User: A proline sits at one edge of the site on this target, a GNAT family acetyltransferase from Lactobacillaceae. How do swaps in a helical minibinder fare against it?

Target sequence: MKIRPIEPKDNQPLKAIIQSAIREYGNNLPNSPYYDTVLDHLAEHYAAQDKAKYWVAEVDGELVGGAGLGPFSYPKTAEFQKLYLSPKARGHHIGHQLEITAEKAAKEFGYEKFYIETFMNYTAARGLYKHVGFKQLDQPLAKPSHSACDAWYVKDIK

Starting binder: SPSRRLARANDRVVEMYRRNGGSPASMVDGLLYVLKVQQRQGRASRRSVRKMIRLMEEAIDEMEDPEDKAAYRRKLERFRRELSR

Backbone model:
Amino acid sequence: MKIRPIEPKDNQPLKAIIQSAIREYGNNLPNSPYYDTVLDHLAEHYAAQDKAKYWVAEVDGELVGGAGLGPFSYPKTAEFQKLYLSPKARGHHIGHQLEITAEKAAKEFGYEKFYIETFMNYTAARGLYKHVGFKQLDQPLAKPSHSACDAWYVKDIK
Amino acid sequence: SPSRRLARANDRVVEMYRRNGGSPASMVDGLLYVLKVQQRQGRASRRSVRKMIRLMEEAIDEMEDPEDKAAYRRKLERFRRELSR
Repeated sequence: MKIRPIEPKDNQPLKAIIQSAIREYGNNLPNSPYYDTVLDHLAEHYAAQDKAKYWVAEVDGELVGGAGLGPFSYPKTAEFQKLYLSPKARGHHIGHQLEITAEKAAKEFGYEKFYIETFMNYTAARGLYKHVGFKQLDQPLAKPSHSACDAWYVKDIK
Repeated sequence: SPSRRLARANDRVVEMYRRNGGSPASMVDGLLYVLKVQQRQGRASRRSVRKMIRLMEEAIDEMEDPEDKAAYRRKLERFRRELSR
């Protein structure tokens, strides 16, 4: 298992993984991330932002998912973003390793909080967030990045 | 400064392509995406837009296939017209 920064060659295989994961939960609605042009340009999207980064995970040389971080509108807060894994990632603790990698980078960038917006039906991901020390919130920490999300988490990383 | 941060961000994208980005066409498509996002966010300046356009023109000039070169010149011209609206 290998975790590395995203490169432009990863954009299309990762898009396929992300779209497949969104379909699995029935969230491939017309105004959802499923159709967002950002999926064609994830590497560029993160490279063009200050204090933001995206990583991909490989198992046996095959791309199996990724996750990233970017700034959130609450002071000194990073948002953990776009954690998507193919079924081939299951049983390898890849979600945990991606969160550890992103949290370390968030600390290095000087963020003091790590924040997540997600869906209540993403049960496995929510279990991970609790395991690694996130606390669930009753409402978004600030104006949400995605109004469709209905579960929110925060961790102090100072 | 905001201008220096924007310049560094654009340099990161360009360097990413120089290292691992593949064809001149993929670079132009990636730079167009970045520039459109920056424009929607109100972050782009006239100087940064002009610099990015020059980089795309240079990449287009490096294309070997005349049909690709012509297609990407039309794509860039459409983008320029959108900026003037």

Advisor: Every structure and outcome here comes from computational prediction, with nothing measured. That proline is the target's Pro8. The binder's first helix runs past it and the target's Glu44, Ala47, Ala48 and Asp50, while its second reaches Val38, His41 and His45.

User: What does Y17H do in the binder's first helix?

Advisor: It is expected to enhance affinity, and this candidate becomes the current lead. Like tyrosine, His17 rests against the target's Pro8 and Glu44 and hydrogen-bonds to Glu44. The smaller ring may fit more comfortably, though such similar contacts leave the gain unexplained.

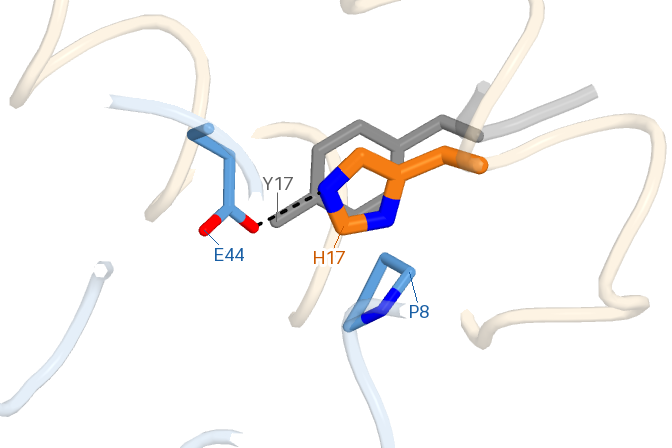
Y17H beside the target's Pro8 and Glu44, with the old side chain gray, the new one orange and target residues blue. Only one of the repeated predictions is pictured each time, with dashes for its possible hydrogen bonds; some don't hold up in repeat predictions, and the text doesn't count them.

User: And Y33F with V34I, in the second helix?

Advisor: The modelled interaction gets weaker, so the lead stays. Phe33 still meets the target's Val38, His41 and His45 but lacks the hydroxyl that bonded to His45. Ile34 keeps valine's partners, while the binder's Arg12 loses its bond to the target's Gln49 backbone. Neither swap can be blamed individually.

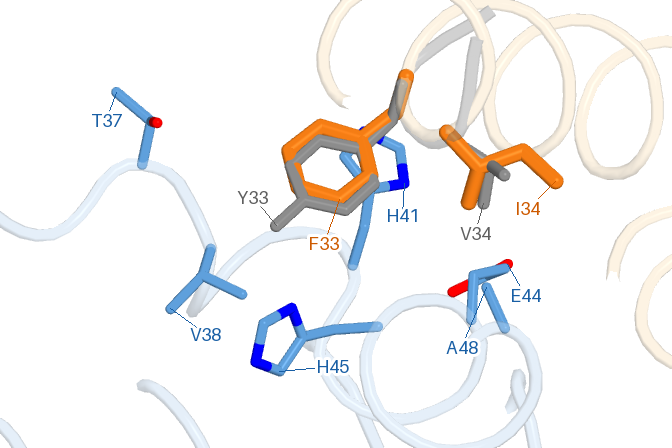
Y33F and V34I near the target's Val38, His41, Glu44, His45 and Ala48.

User: What about V37F, further along that helix?

Advisor: Predicted affinity is essentially unchanged, and the swap is not kept. Valine has no steady target contact, whereas phenylalanine reaches the target's His45 and Gln49. Extra contact need not bring a benefit.

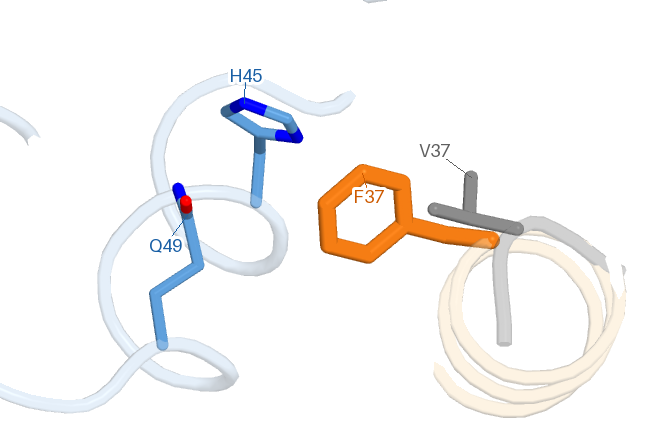
V37F with the target's His45 and Gln49.

User: Suppose R12N, V13K, N20D and D29R come together?

Advisor: They are expected to reduce affinity sharply, and no reliable binding pose emerges. In the lead, Arg12 forms a salt bridge with the target's Asp50, and Val13 nestles against its Ala47 and Ala48. Shortening the first and putting charge on the second could both hurt, but the four effects are inseparable.

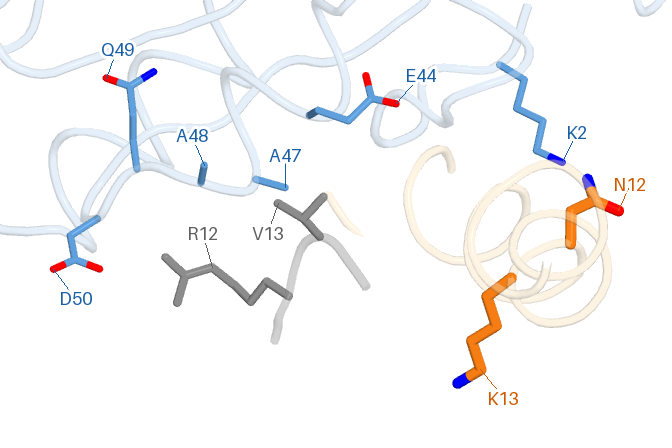
R12N and V13K, laid onto the earlier pose, near the target's Glu44, Ala47, Ala48, Gln49 and Asp50.

User: How does Y33N fare alone?

Advisor: The modelled interaction becomes far weaker, with no dependable placement of the binder. Asparagine is probably too small and polar to replace a ring spanning the target's Val38, His41 and His45.

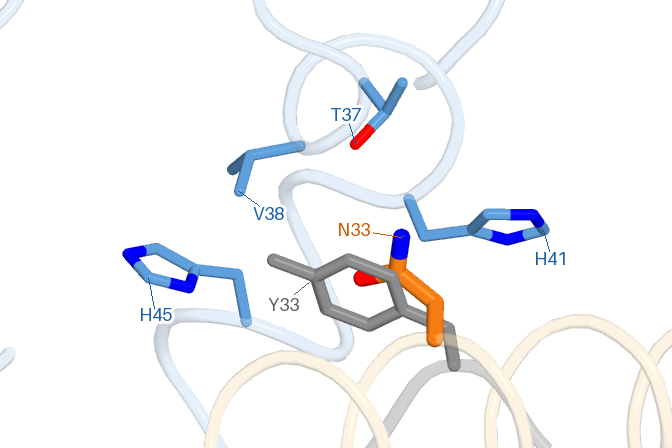
Y33N with the target's Thr37, Val38, His41 and His45.

User: What of G22S, D29A, Y33F and E58R?

Advisor: This set is expected to enhance affinity, and all four carry forward. Ser22 brushes the target's Pro8, Ala29 grazes its His41 as aspartate did, and Arg58 makes no steady contact. Phe33 retains Val38 and His41 but lets go of His45, so the tyrosine's hydrogen bond appears dispensable in this combination. Removing a negative charge near the acidic site may help, though no swap is isolated.

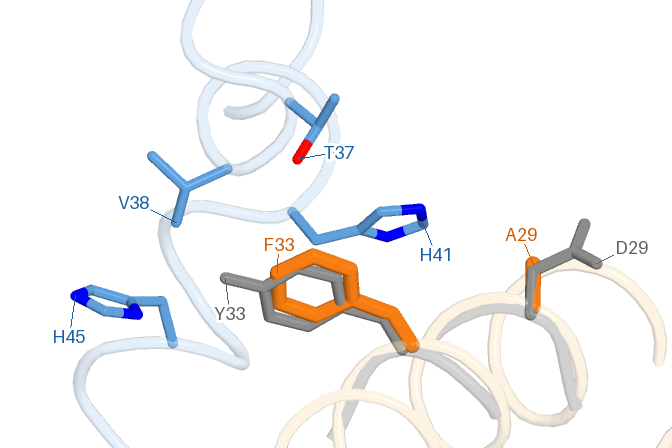
Y33F and D29A near the target's Thr37, Val38, His41 and His45.

User: What happens with just N20D, on the first helix?

Advisor: Predicted affinity falls steeply. The lead's Asn20 lies against the target's Glu7 and Pro8. Aspartate gains a hydrogen bond to the target's Lys9 backbone but places negative charge near Glu7, and that repulsion plausibly outweighs the bond.

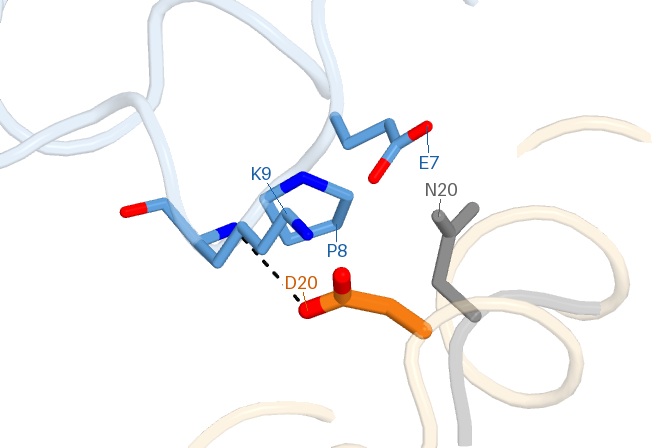
N20D beside the target's Glu7, Pro8 and Lys9.

User: And Y72Q with R74A, in the fourth helix?

Advisor: The modelled interaction gets stronger, making this the current lead. Neither position has steady target contact before or after, so any effect is presumably indirect. Elsewhere, the binder's Asn20 trades contact with Glu7 for a hydrogen bond to the Lys9 backbone, its Phe33 regains His45, and its Met16 leaves Glu44.

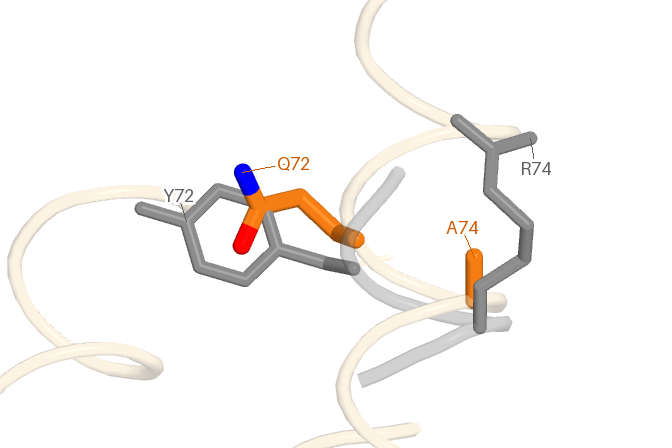
Y72Q and R74A, with no target residue close enough to draw.

User: How about M16L and M52S?

Advisor: The pair is expected to reduce affinity and is set aside. Leu16 keeps methionine's contacts with the target's Pro8, Ala43 and Ala47 and adds Glu44, but the binder's Arg12 and Asn20 lose their bonds to the target backbone. Branched leucine may shift the first helix, although position 52, away from the interface, could matter through the fold.

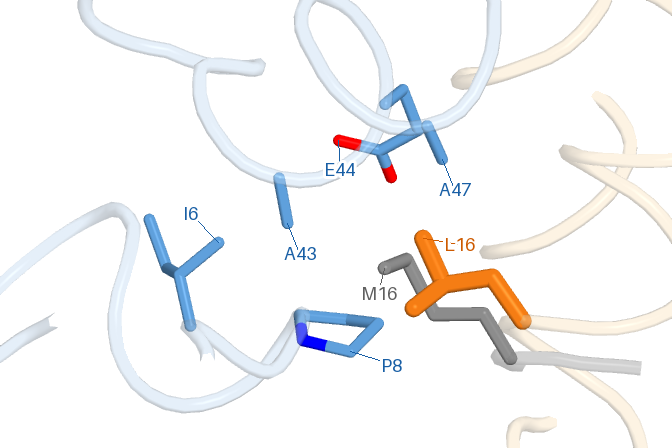
M16L among the target's Ile6, Pro8, Ala43, Glu44 and Ala47.

User: What does F33Q do?

Advisor: It greatly weakens the modelled interaction. Glutamine holds only the target's His41, giving up Val38 and His45, and the binder's Asn20 loses its bond to Lys9. A flexible polar chain seems a poor substitute for a broad ring.

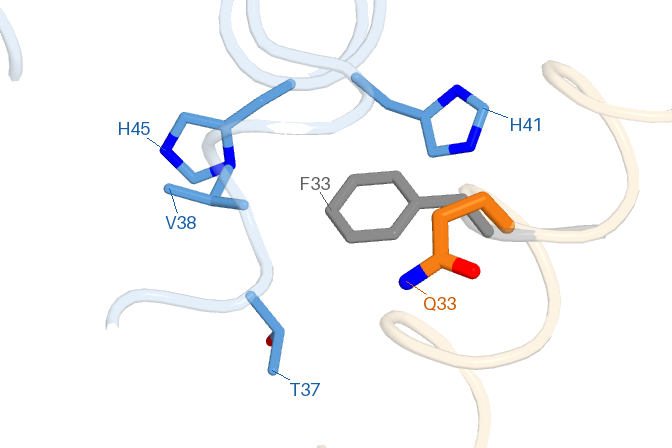
F33Q with the target's Thr37, Val38, His41 and His45.

User: And P66E, in the fourth helix?

Advisor: Expected affinity stays about level, so the lead keeps proline. Neither side chain engages the target steadily.

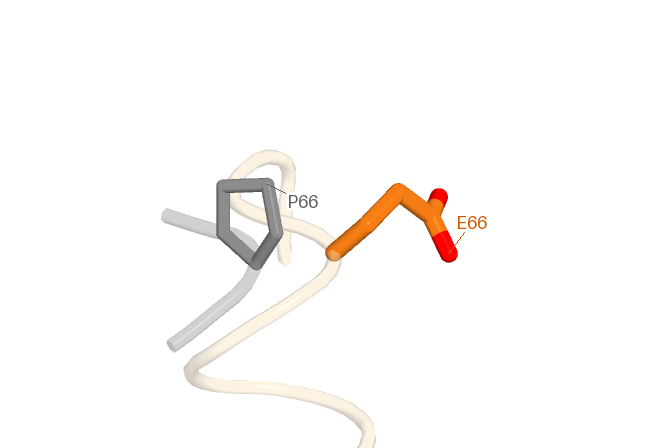
P66E, with no target residue within drawing range.

User: What comes of N20T, S22Q, Q38F and R43Q?

Advisor: A large loss of affinity is predicted. Thr20 touches the target's Glu7 in place of Pro8 and the Lys9 backbone. Gln22 reaches Pro8, Phe38 skims Ala48, and position 43 stays clear. The binder's Arg12 and Val13 also lose their earlier hold on Ala47, suggesting a shifted helix, with no single swap clearly responsible.

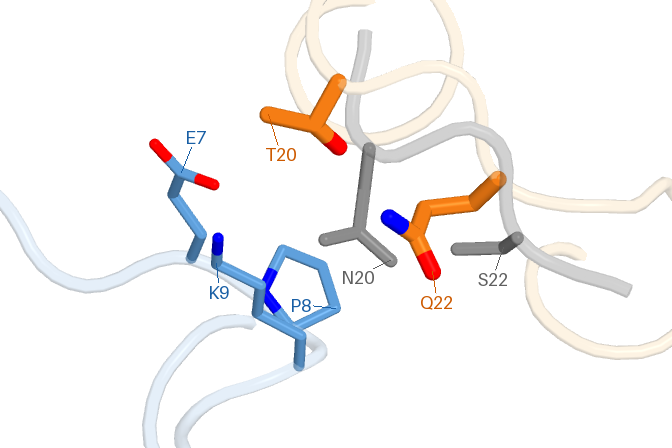
N20T and S22Q near the target's Glu7, Pro8 and Lys9.

User: Consider A9L, N20W, F33N and V34L.

Advisor: The modelled interaction gets much weaker, and the complex has no trustworthy arrangement. The lead's Ala9 and Val34 both lie against the target's Ala48, where larger side chains may crowd. Asn20's bond and Phe33's ring disappear too, so the cause could be shared.

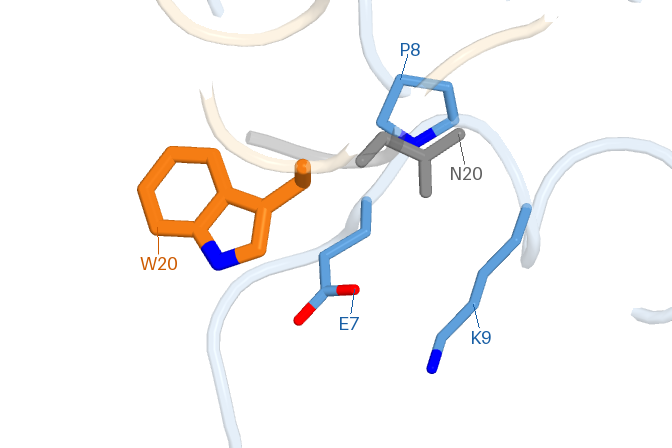
N20W, laid onto the earlier pose, by the target's Glu7, Pro8 and Lys9.

User: What about F33R by itself?

Advisor: It is expected to reduce affinity severely, leaving the pose unresolved. Arginine has length, but its charged, flexible chain apparently cannot stand in for phenylalanine against the target's Val38 and neighbouring histidines.

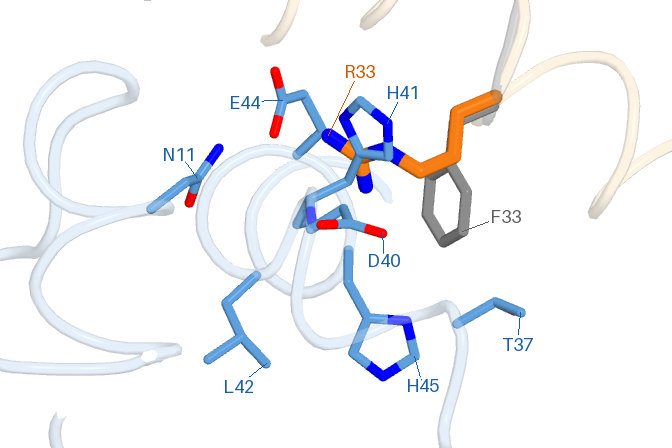
F33R, laid onto the earlier pose, near the target's Thr37, Asp40, His41, Glu44 and His45.

User: And N20W paired with A29L?

Advisor: Predicted affinity drops a long way, with no convincing pose. Tryptophan may be too bulky for Asn20's place by the target's Pro8 and Lys9, but leucine also adds bulk near its His41, and neither is tested alone.

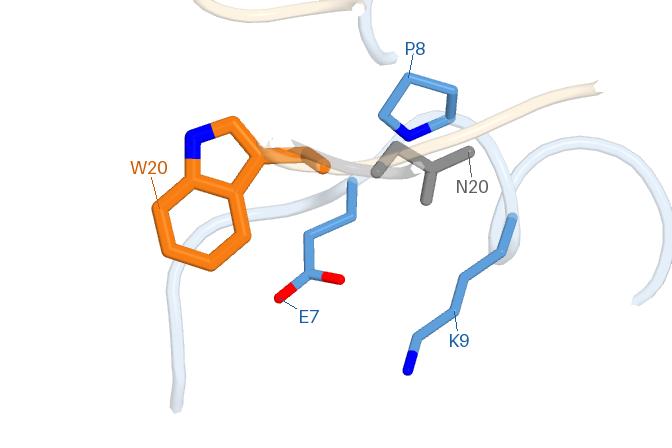
N20W, overlaid on the earlier pose, with the target's Glu7, Pro8 and Lys9.

User: What does the reversal R58E do in the third helix?

Advisor: The modelled interaction hardly changes, and Arg58 stays. Neither residue makes steady target contact, which suggests that E58R contributed little to the earlier combined gain.

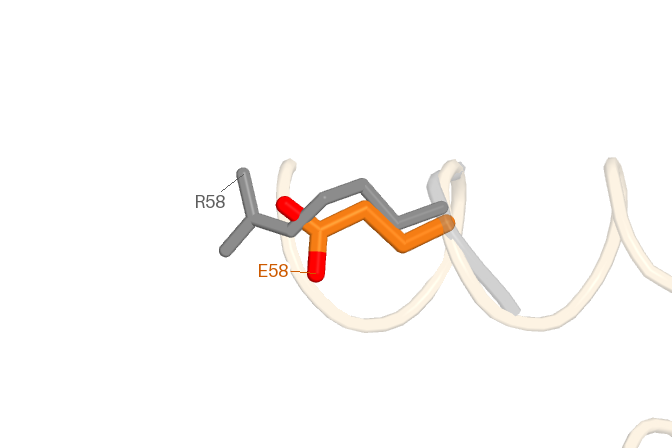
R58E, with no target residue near enough to show.

User: How do R5E, N20R, S22A and V34I fare?

Advisor: They are expected to reduce affinity substantially, so the lead stands. Arg20 forms a salt bridge with the target's Glu7 but gives up Pro8 and the Lys9 backbone. Positions 5 and 22 lose light contacts with the target's Asp50 and Pro8, Ile34 keeps valine's partners, and the binder's Phe33 slips off His45. The new salt bridge does not rescue this combination.

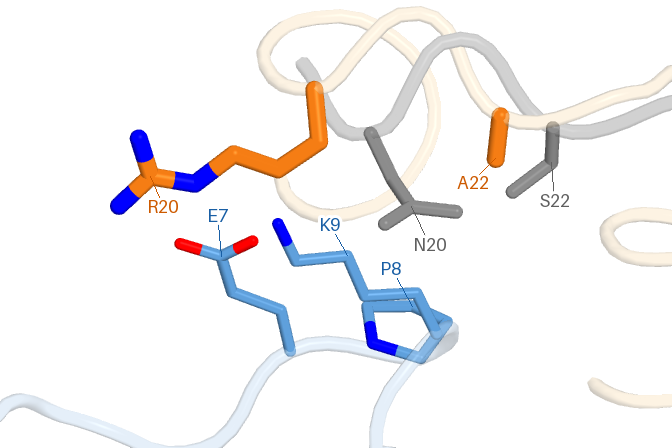
N20R and S22A beside the target's Glu7, Pro8 and Lys9.

User: Which design comes out best overall?

Advisor: The one carrying Y17H, G22S, D29A, Y33F, E58R, Y72Q and R74A. Its modelled interaction is far stronger than the starting binder's, and its interface is confidently predicted.

Final binder: SPSRRLARANDRVVEMHRRNGSSPASMVAGLLFVLKVQQRQGRASRRSVRKMIRLMERAIDEMEDPEDKAAQRAKLERFRRELSR

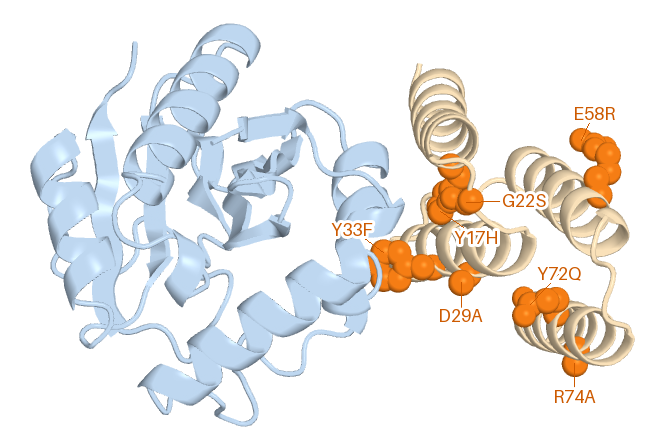
The whole final complex, with the target pale blue, the binder pale orange and side chains that differ from the start as orange spheres.

User: So what does this target want from a binder?

Advisor: The predictions favor an aromatic ring at binder position 33, across the target's Val38, His41 and His45. Asparagine, glutamine and arginine there each sharply weaken the modelled interaction. They also favor histidine at 17, bonded to the target's Glu44, and a small neutral amide at 20, beside its Pro8 and the Lys9 backbone. Avoid negative charge at 20, near the target's Glu7. Threonine, tryptophan and arginine there also fare poorly, though only in combinations.

Other preferences rest on contacts and grouped swaps: compact nonpolar residues at binder positions 9, 13 and 34 against the target's Ala48, methionine at 16 between its Pro8 and Ala47, and arginine at 12 to pair with Asp50 and bond to the Ala47 backbone. The predictions favor preserving this close fit, since added bulk or a new salt bridge is no assurance of a gain.